The site on the cytoplasmic protein USSDB7A, from Gammaproteobacteria, is made largely of strands, with aromatic and aliphatic side chains lying among polar and charged ones. A helical binder has to cover the greasy parts without stranding the polar groups. Every structure and binding outcome here is predicted; none comes from measurement.

Target sequence: MAIYIEYDGIEGDVTADGYAKHFAVEDFSFGVGRAISMESGNMANRESTRPSLSEVVVTKELDKSSASLFSQSVTGTKGTTVKIKFVRTGEKKIEKYLELELKNVLVSSYSVTANSEGMPTESLSLSYTEVLVSHFVFDGANANGTPYRHAYSLEKGKSV

The starting design, a three-helix minibinder of 63 residues: SNFMEDFSRLFEEMRREVEENEGEDPEAAFELMMSFVNIVAKGKSDDEILRGAAELLRAWRAR

Predicted complex (target, then binder):
């Protein structure tokens, strides 16, 4: 199983058929939750803060996308489209079984971690305003498959 | 044979639950959807993904 990212305007090193110029990630995570105020002496003020856990966090090895991703984390102010593709090896081809399409993506953090044993890894956080979740069912006669889709807008707090 | 068949069934169950609940509790519906995605993303084998997704849906329905 592999996770490939198509980041609009940023090219990585993936050469797999159908996924050229994607970059590969080692880990993907998304946390869901909220922070609740722990201020003493004010039980009526236990309201949650807006969840920051809607951001996507990925880790990857350095590749040719790294400089552009770092630049986006420092200077990027215009959102772009990012597609995160979950793939597996099928009998004859790489099969995509899940795709996330994130809208208006900004790189909200970027870090690099290295140790003496291996290649440096980088971690980045992606903020977004909308997410589209798609699953693809491949028909032997239909090369494109038929996606099941659900889209959600964080900005509007509802399906779109 | 059949990661794709089992996954498709579980995805459709998740999609249905999200649609049925998003009108009344849109934050919970979003949490279900993204919890499902997170289980898929963290799974290291076909079995982990399928088991994790099924367990999530079972826990959701038992609420």

Each variant is built on the best design so far, the incumbent, and compared with it. Mutations always refer to the binder.

## Variant 1

Here is the predicted takeaway for S8->N, E12->V and N38->M: binding deteriorates. Binder S8 gives up its hydrogen bond to target H135, and the asparagine rests on target V137 instead. Methionine at 38 packs on target F28 and F30 but cannot keep the hydrogen bond to the latter's backbone. These lost polar contacts plausibly outweigh the added packing.

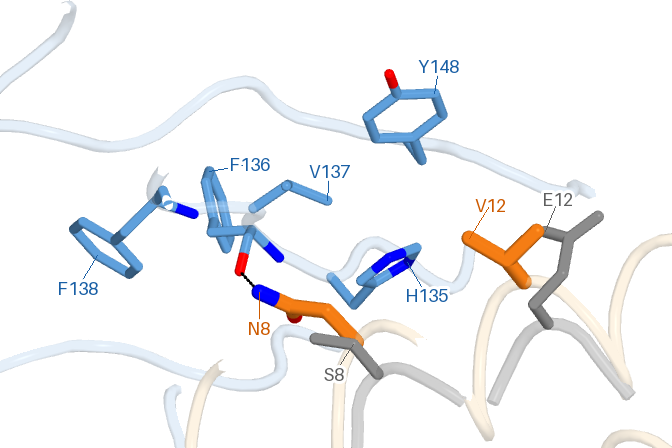
S8->N and E12->V near target H135, V137 and Y148, with old side chains gray, new ones orange and target residues blue. In every panel, a dashed line is a polar contact in that particular model; the description keeps to bonds found in a majority of the models.

## Variant 2

For the variant with A41->W and D46->A, binding probably weakens. Tryptophan reaches the same target residues as alanine, F28 and F86, so its bulk finds no new partner. Removing the carboxylate at 46 breaks the salt bridge to target R88. Either could be responsible.

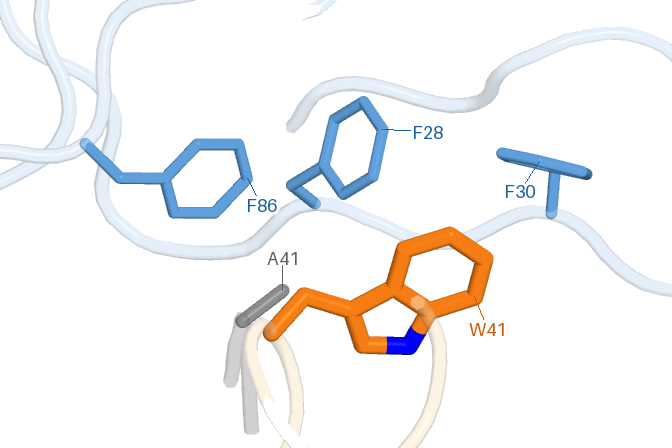
A41->W beside target F28, F30 and F86.

## Variant 3

Introduced into the binder, F11->K and E31->T give a severely compromised predicted affinity, with no reliable placement on the target. Binder F11 lies across target L98, V133, S134, H135 and Y148, whereas E31 only grazes the target. Putting a charge in that ring's place is the likelier cause.

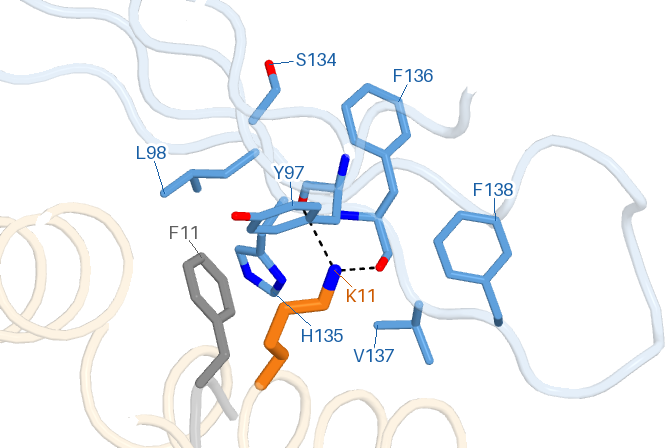
F11->K near target L98, S134 and H135.

## Variant 4

With V18->E, K42->I and I49->L, the binder likely ranks far below the incumbent, and its pose is uncertain. Binder V18 packs on target H150 and I49 on target M1, while K42 is peripheral. Glutamate may suit the first contact poorly, but the effects cannot be separated.

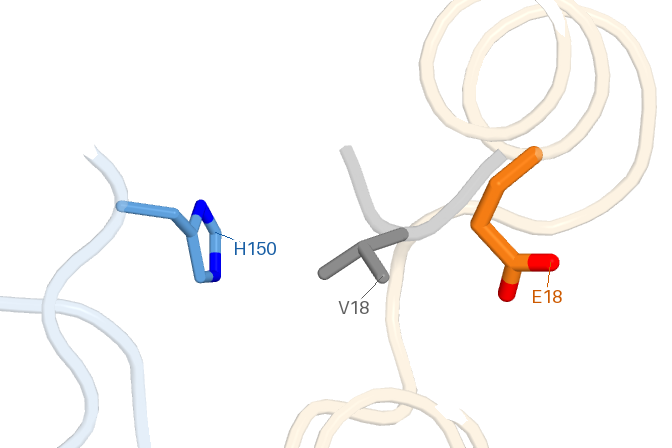
V18->E near target H150, with the variant laid onto the earlier pose.

## Variant 5

Carrying E31->M and M34->Q, the modelled complex appears more stable than the incumbent's. Glutamine retains the packing on target F30, and methionine at 31 only brushes target R34. Other contacts rearrange: binder F7, for instance, trades target H135 for L98. No single contact explains the gain, and both mutations carry forward.

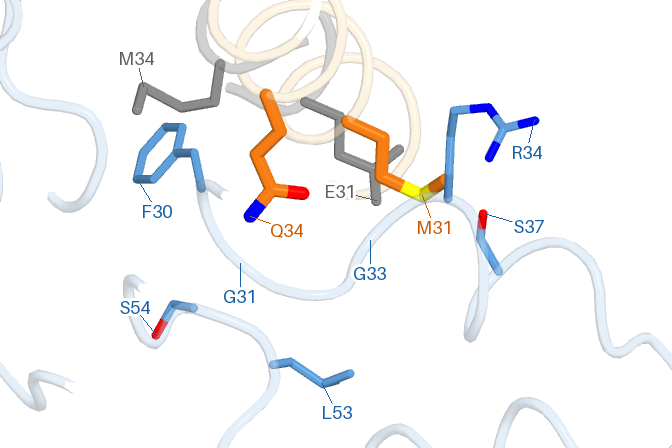
M34->Q and E31->M near target F30, G31 and R34.

## Variant 6

The predicted takeaway for E12->T, M33->F and V40->W is that binding deteriorates sharply, leaving no dependable pose. In the incumbent, E12 hydrogen-bonds to target H135, M33 packs on target V133, Y152 and L154, and V40 meets target Y97 and L98. Large, rigid rings may crowd the latter two positions.

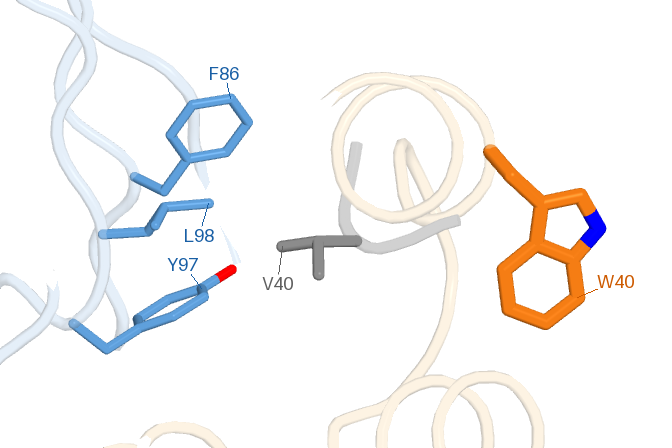
V40->W against target F86, Y97 and L98, with the variant laid onto the earlier pose.

## Variant 7

For the variant with E5->K, E12->D and E22->K, binding probably persists about unchanged. The shorter aspartate loses the hydrogen bond to target H135, and lysine at 22 loses one to target Y152, while binder Q34 gains one to target S54. The lost bonds seem dispensable or compensated. The incumbent stays.

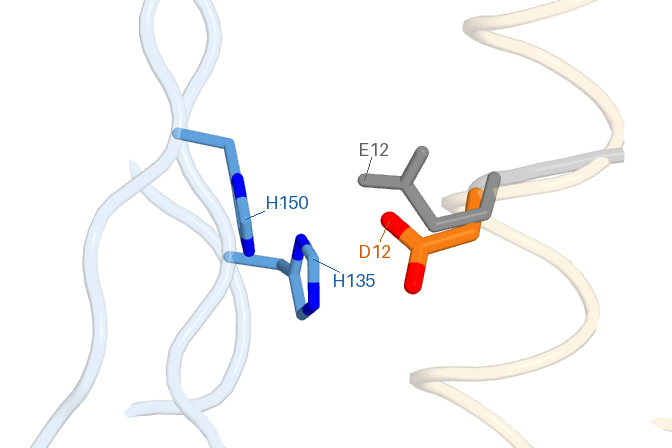
E12->D beside target H135 and H150.

## Variant 8

Together, F7->Q, E12->H and F30->E greatly reduce the expected affinity, and the binder finds no convincing position. Binder F7 covers target Y97 and L98, and binder F30 touches target L154. Since the previous variant tolerates losing the hydrogen bond at 12, making both phenylalanines polar is the more plausible cause.

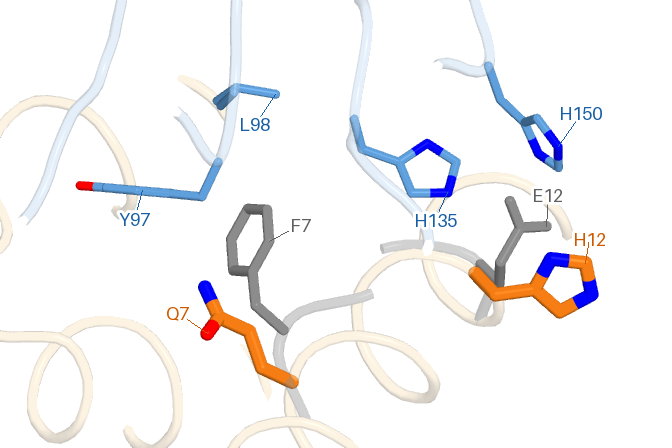
F7->Q and E12->H near target Y97, L98 and H135, with the variant laid onto the earlier pose.

## Variant 9

With M4->Y, R15->E and V18->I, the binder likely ranks above the incumbent. Methionine at 4 packs on target Y97 and F138. Tyrosine spreads over target F136, V137 and F138 and hydrogen-bonds to target R88 and E95, a pairing that suits a ring tipped with a hydroxyl. Binder E15 adds a hydrogen bond to target H150, while I18 only skims target S159. The credit is shared, and all three carry forward.

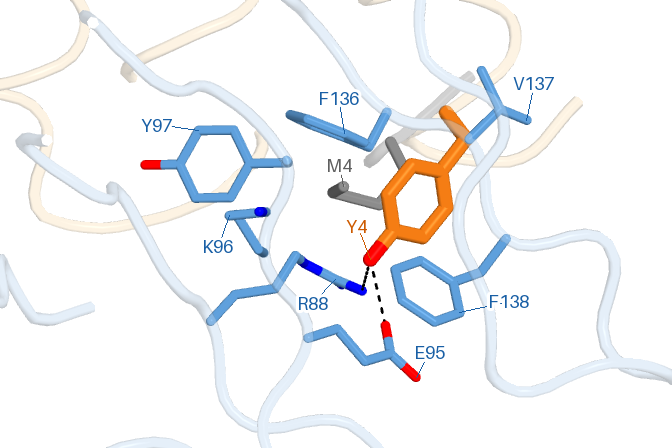
M4->Y among target R88, E95, Y97 and F136 to F138.

## Variant 10

Carrying Y4->M, Q34->M and G43->A, the predicted complex appears far less stable. Methionine at 4 cannot make tyrosine's hydrogen bonds to target R88 and E95. At 34 it keeps the packing on target F30 and V32 but drops the hydrogen bond that glutamine now makes to the backbone of target G31. Binder E15 also leaves target H150. Nonpolar contact alone seems a poor substitute.

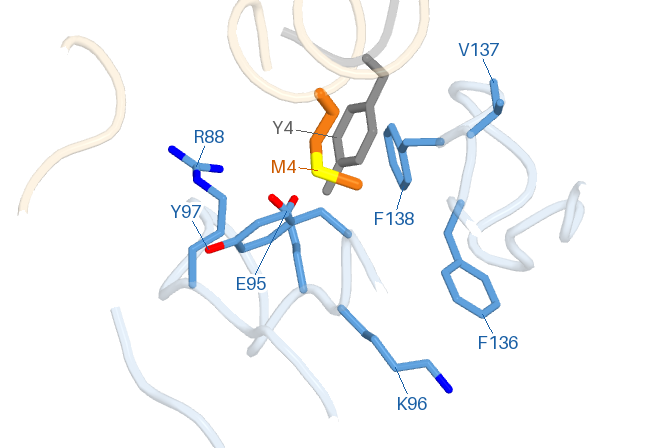
Y4->M near target R88, E95, Y97 and F138.

## Variant 11

For Y4->L, I18->V and E48->Q, the takeaway is weaker predicted binding. Leucine packs on target Y97 and F138 but again forfeits the hydrogen bonds to R88 and E95. Valine at 18 packs on target H150, and position 48 stays clear of the target, so losing tyrosine is the most plausible explanation.

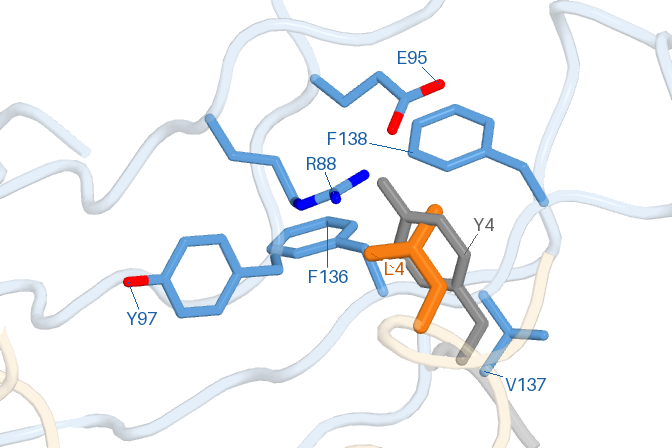
Y4->L near target R88, E95, Y97 and F138.

## Variant 12

With F3->Y, E22->Y and M31->F, binding probably deteriorates greatly. Tyrosine at 22 finds new partners in target H150, Y152 and K158, but the pose shifts. Position 3 leaves target R88 and Y97, binder Y4 loses its hydrogen bond to target E95, and position 31 trades target R34, I36 and P51 for V32. Gains at one end of helix 1 apparently fail to cover losses at the other.

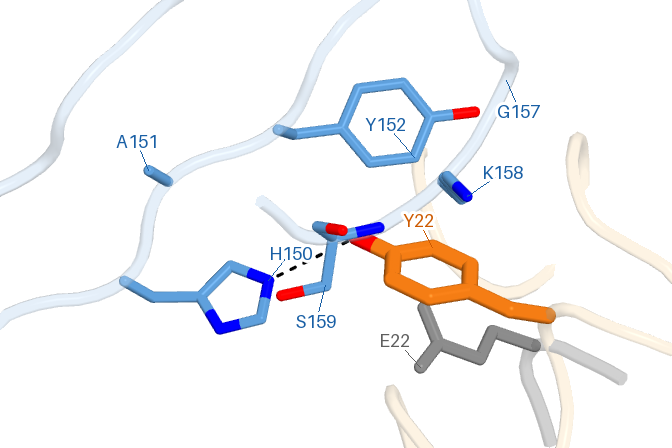
E22->Y beside target H150, Y152, K158 and S159.

## Variant 13

Introducing E22->D, Q34->Y and V40->M gives a much poorer predicted affinity and no trustworthy pose. Aspartate may be too short to keep the hydrogen bonds to target S159, and tyrosine replaces the amide that bonds to target G31. Position 40, against target F86, Y97 and L98, is enlarged again. Any of these could contribute.

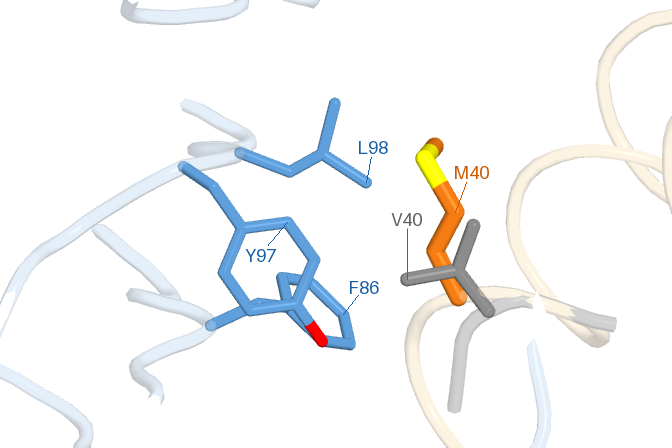
V40->M against target F86, Y97 and L98, with the variant laid onto the earlier pose.

## Variant 14

With E27->Q, M33->Y and Q34->V, the binder likely ranks far below the incumbent. Valine still packs on target F30 and V32 but cannot hydrogen-bond to the G31 backbone. Tyrosine at 33 keeps target V133 and swaps target F30 for H150. A new hydrogen bond from binder Q27 to target R34 seems not to compensate.

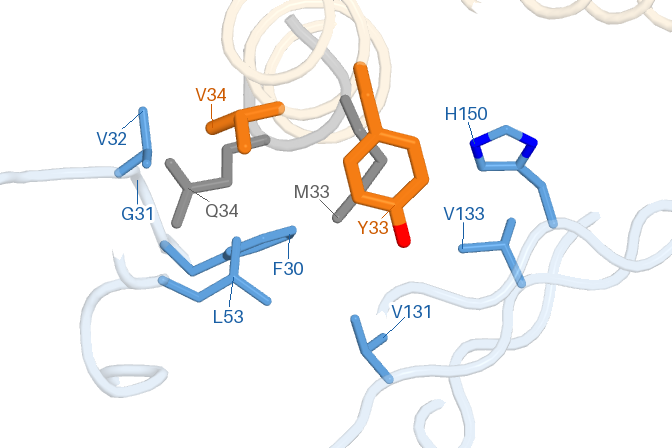
Q34->V and M33->Y near target F30, G31, V32, V133 and H150.

## Variant 15

Carrying F3->H and K42->Y, the computed complex appears much less stable. Tyrosine at 42 gains packing on target M1 and F28 and a hydrogen bond to the F28 backbone. However, histidine at 3 loses hold of target R88 and Y97, the pose moves, and binder Y4 parts from target R88 and F138. Alongside variant 12, this suggests that F3 helps seat helix 1.

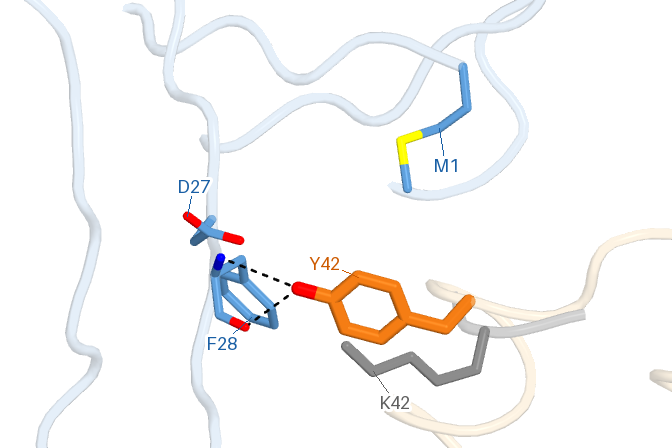
K42->Y near target M1, D27 and F28, with the old binder laid onto the new pose.

## Variant 16

The predicted takeaway for F7->D, E12->G and I18->R is a steep decline in binding, with no settled pose. Binder F7 packs on target Y97, L98 and H135, while the other two positions have little contact. Aspartate would put a charge on that largely hydrophobic patch, and glycine may also loosen the helix.

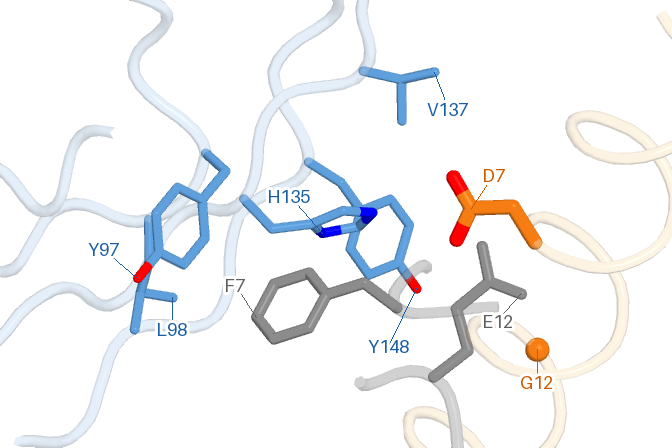
F7->D and E12->G near target Y97, L98 and H135, with the variant laid onto the earlier pose.

## Variant 17

For the variant with K42->A, I49->V and E55->R, binding probably improves. Positions 42 and 55 have no lasting target contact before or after, and valine at 49 keeps target M1 while releasing Y97. Binder I18 gains packing on target H150 and D46 on target M1, though E15 loses its hydrogen bond. These small shifts do not clearly explain the result. All three mutations carry forward.

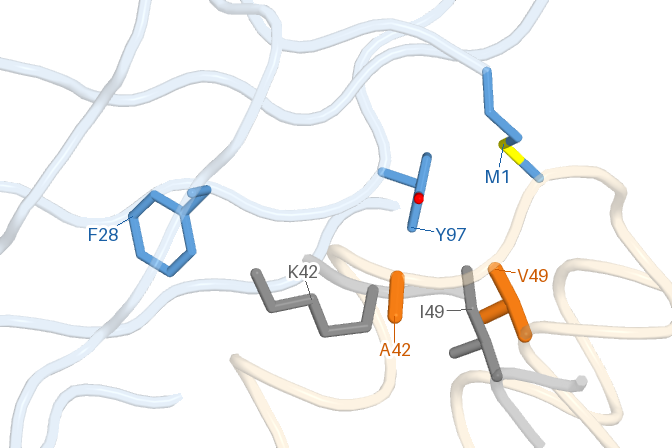
I49->V and K42->A near target M1, F28 and Y97.

## Variant 18

Introduced together, I18->T, M33->Y and V40->Y severely compromise the predicted affinity, and no credible pose emerges. Threonine makes the contact with target H150 more polar. Tyrosines replace M33, on target F30 and V133, and V40, on target Y97 and L98. As in variant 6, crowding is a reasonable guess.

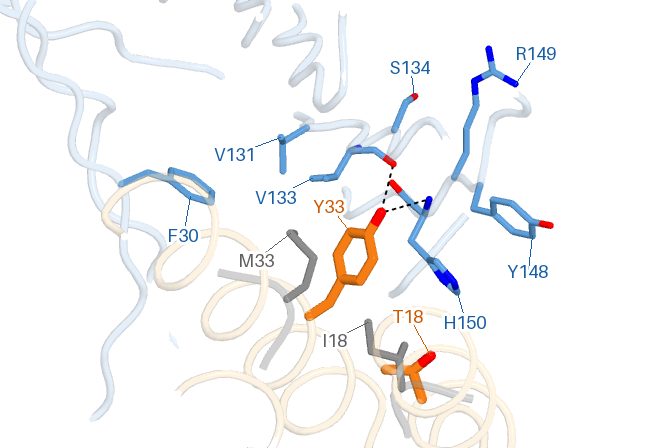
M33->Y and I18->T near target F30, V133 and H150, with the variant laid onto the earlier pose.

## Variant 19

With G23->E, S35->A and A59->R, the binder likely ranks below the incumbent. None of these positions holds a steady contact with the target before or after, so the contacts leave the decline unexplained.

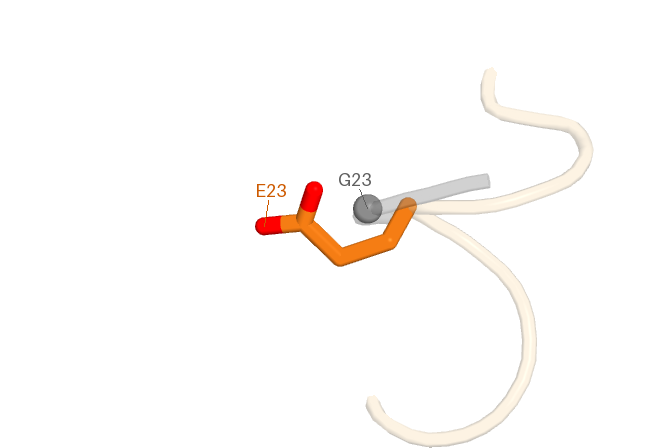
G23->E, with no target residue close enough to be drawn.

## The resulting design

Variant 17 is the best overall, with a confidently modelled interface and far better predicted binding than the start. It carries M4->Y, R15->E, V18->I, E31->M, M34->Q, K42->A, I49->V and E55->R.

Final sequence: SNFYEDFSRLFEEMEREIEENEGEDPEAAFMLMQSFVNIVAAGKSDDEVLRGAARLLRAWRAR

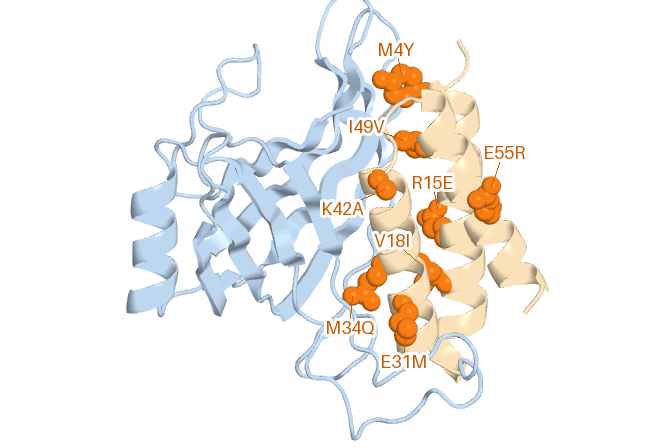
The final complex, with the target pale blue, the binder pale orange and side chains that differ from the start as orange spheres.

## What this target wants

Because mutations always come in groups, preferences at single positions are inferences. On helix 1, the predictions favor phenylalanines at binder positions 3, 7 and 11, covering target Y97, L98, V133 and H135. They favor tyrosine at 4, packed on target F136 to F138 and hydrogen-bonded to R88 and E95, and an aliphatic residue at 18 beside target H150.

On helix 2, they favor hydrophobic binder F30 and M33 and compact V37, V40 and A41 over the patch that includes target F28, F30, F86 and L98. Amides at binder 34 and 38 suit the backbone of target G31 and F30, respectively. Binder S8 hydrogen-bonds to target H135, and on helix 3, D46 pairs with target R88 while V49 rests on target M1.

The predictions disfavor polar or charged replacements for the binder's interface phenylalanines, rings at 33, larger side chains at 40, and trading the hydrogen bonds at 4, 34 or 38 for packing alone. New contacts at the margins appear not to pay when helix 1 shifts out of place.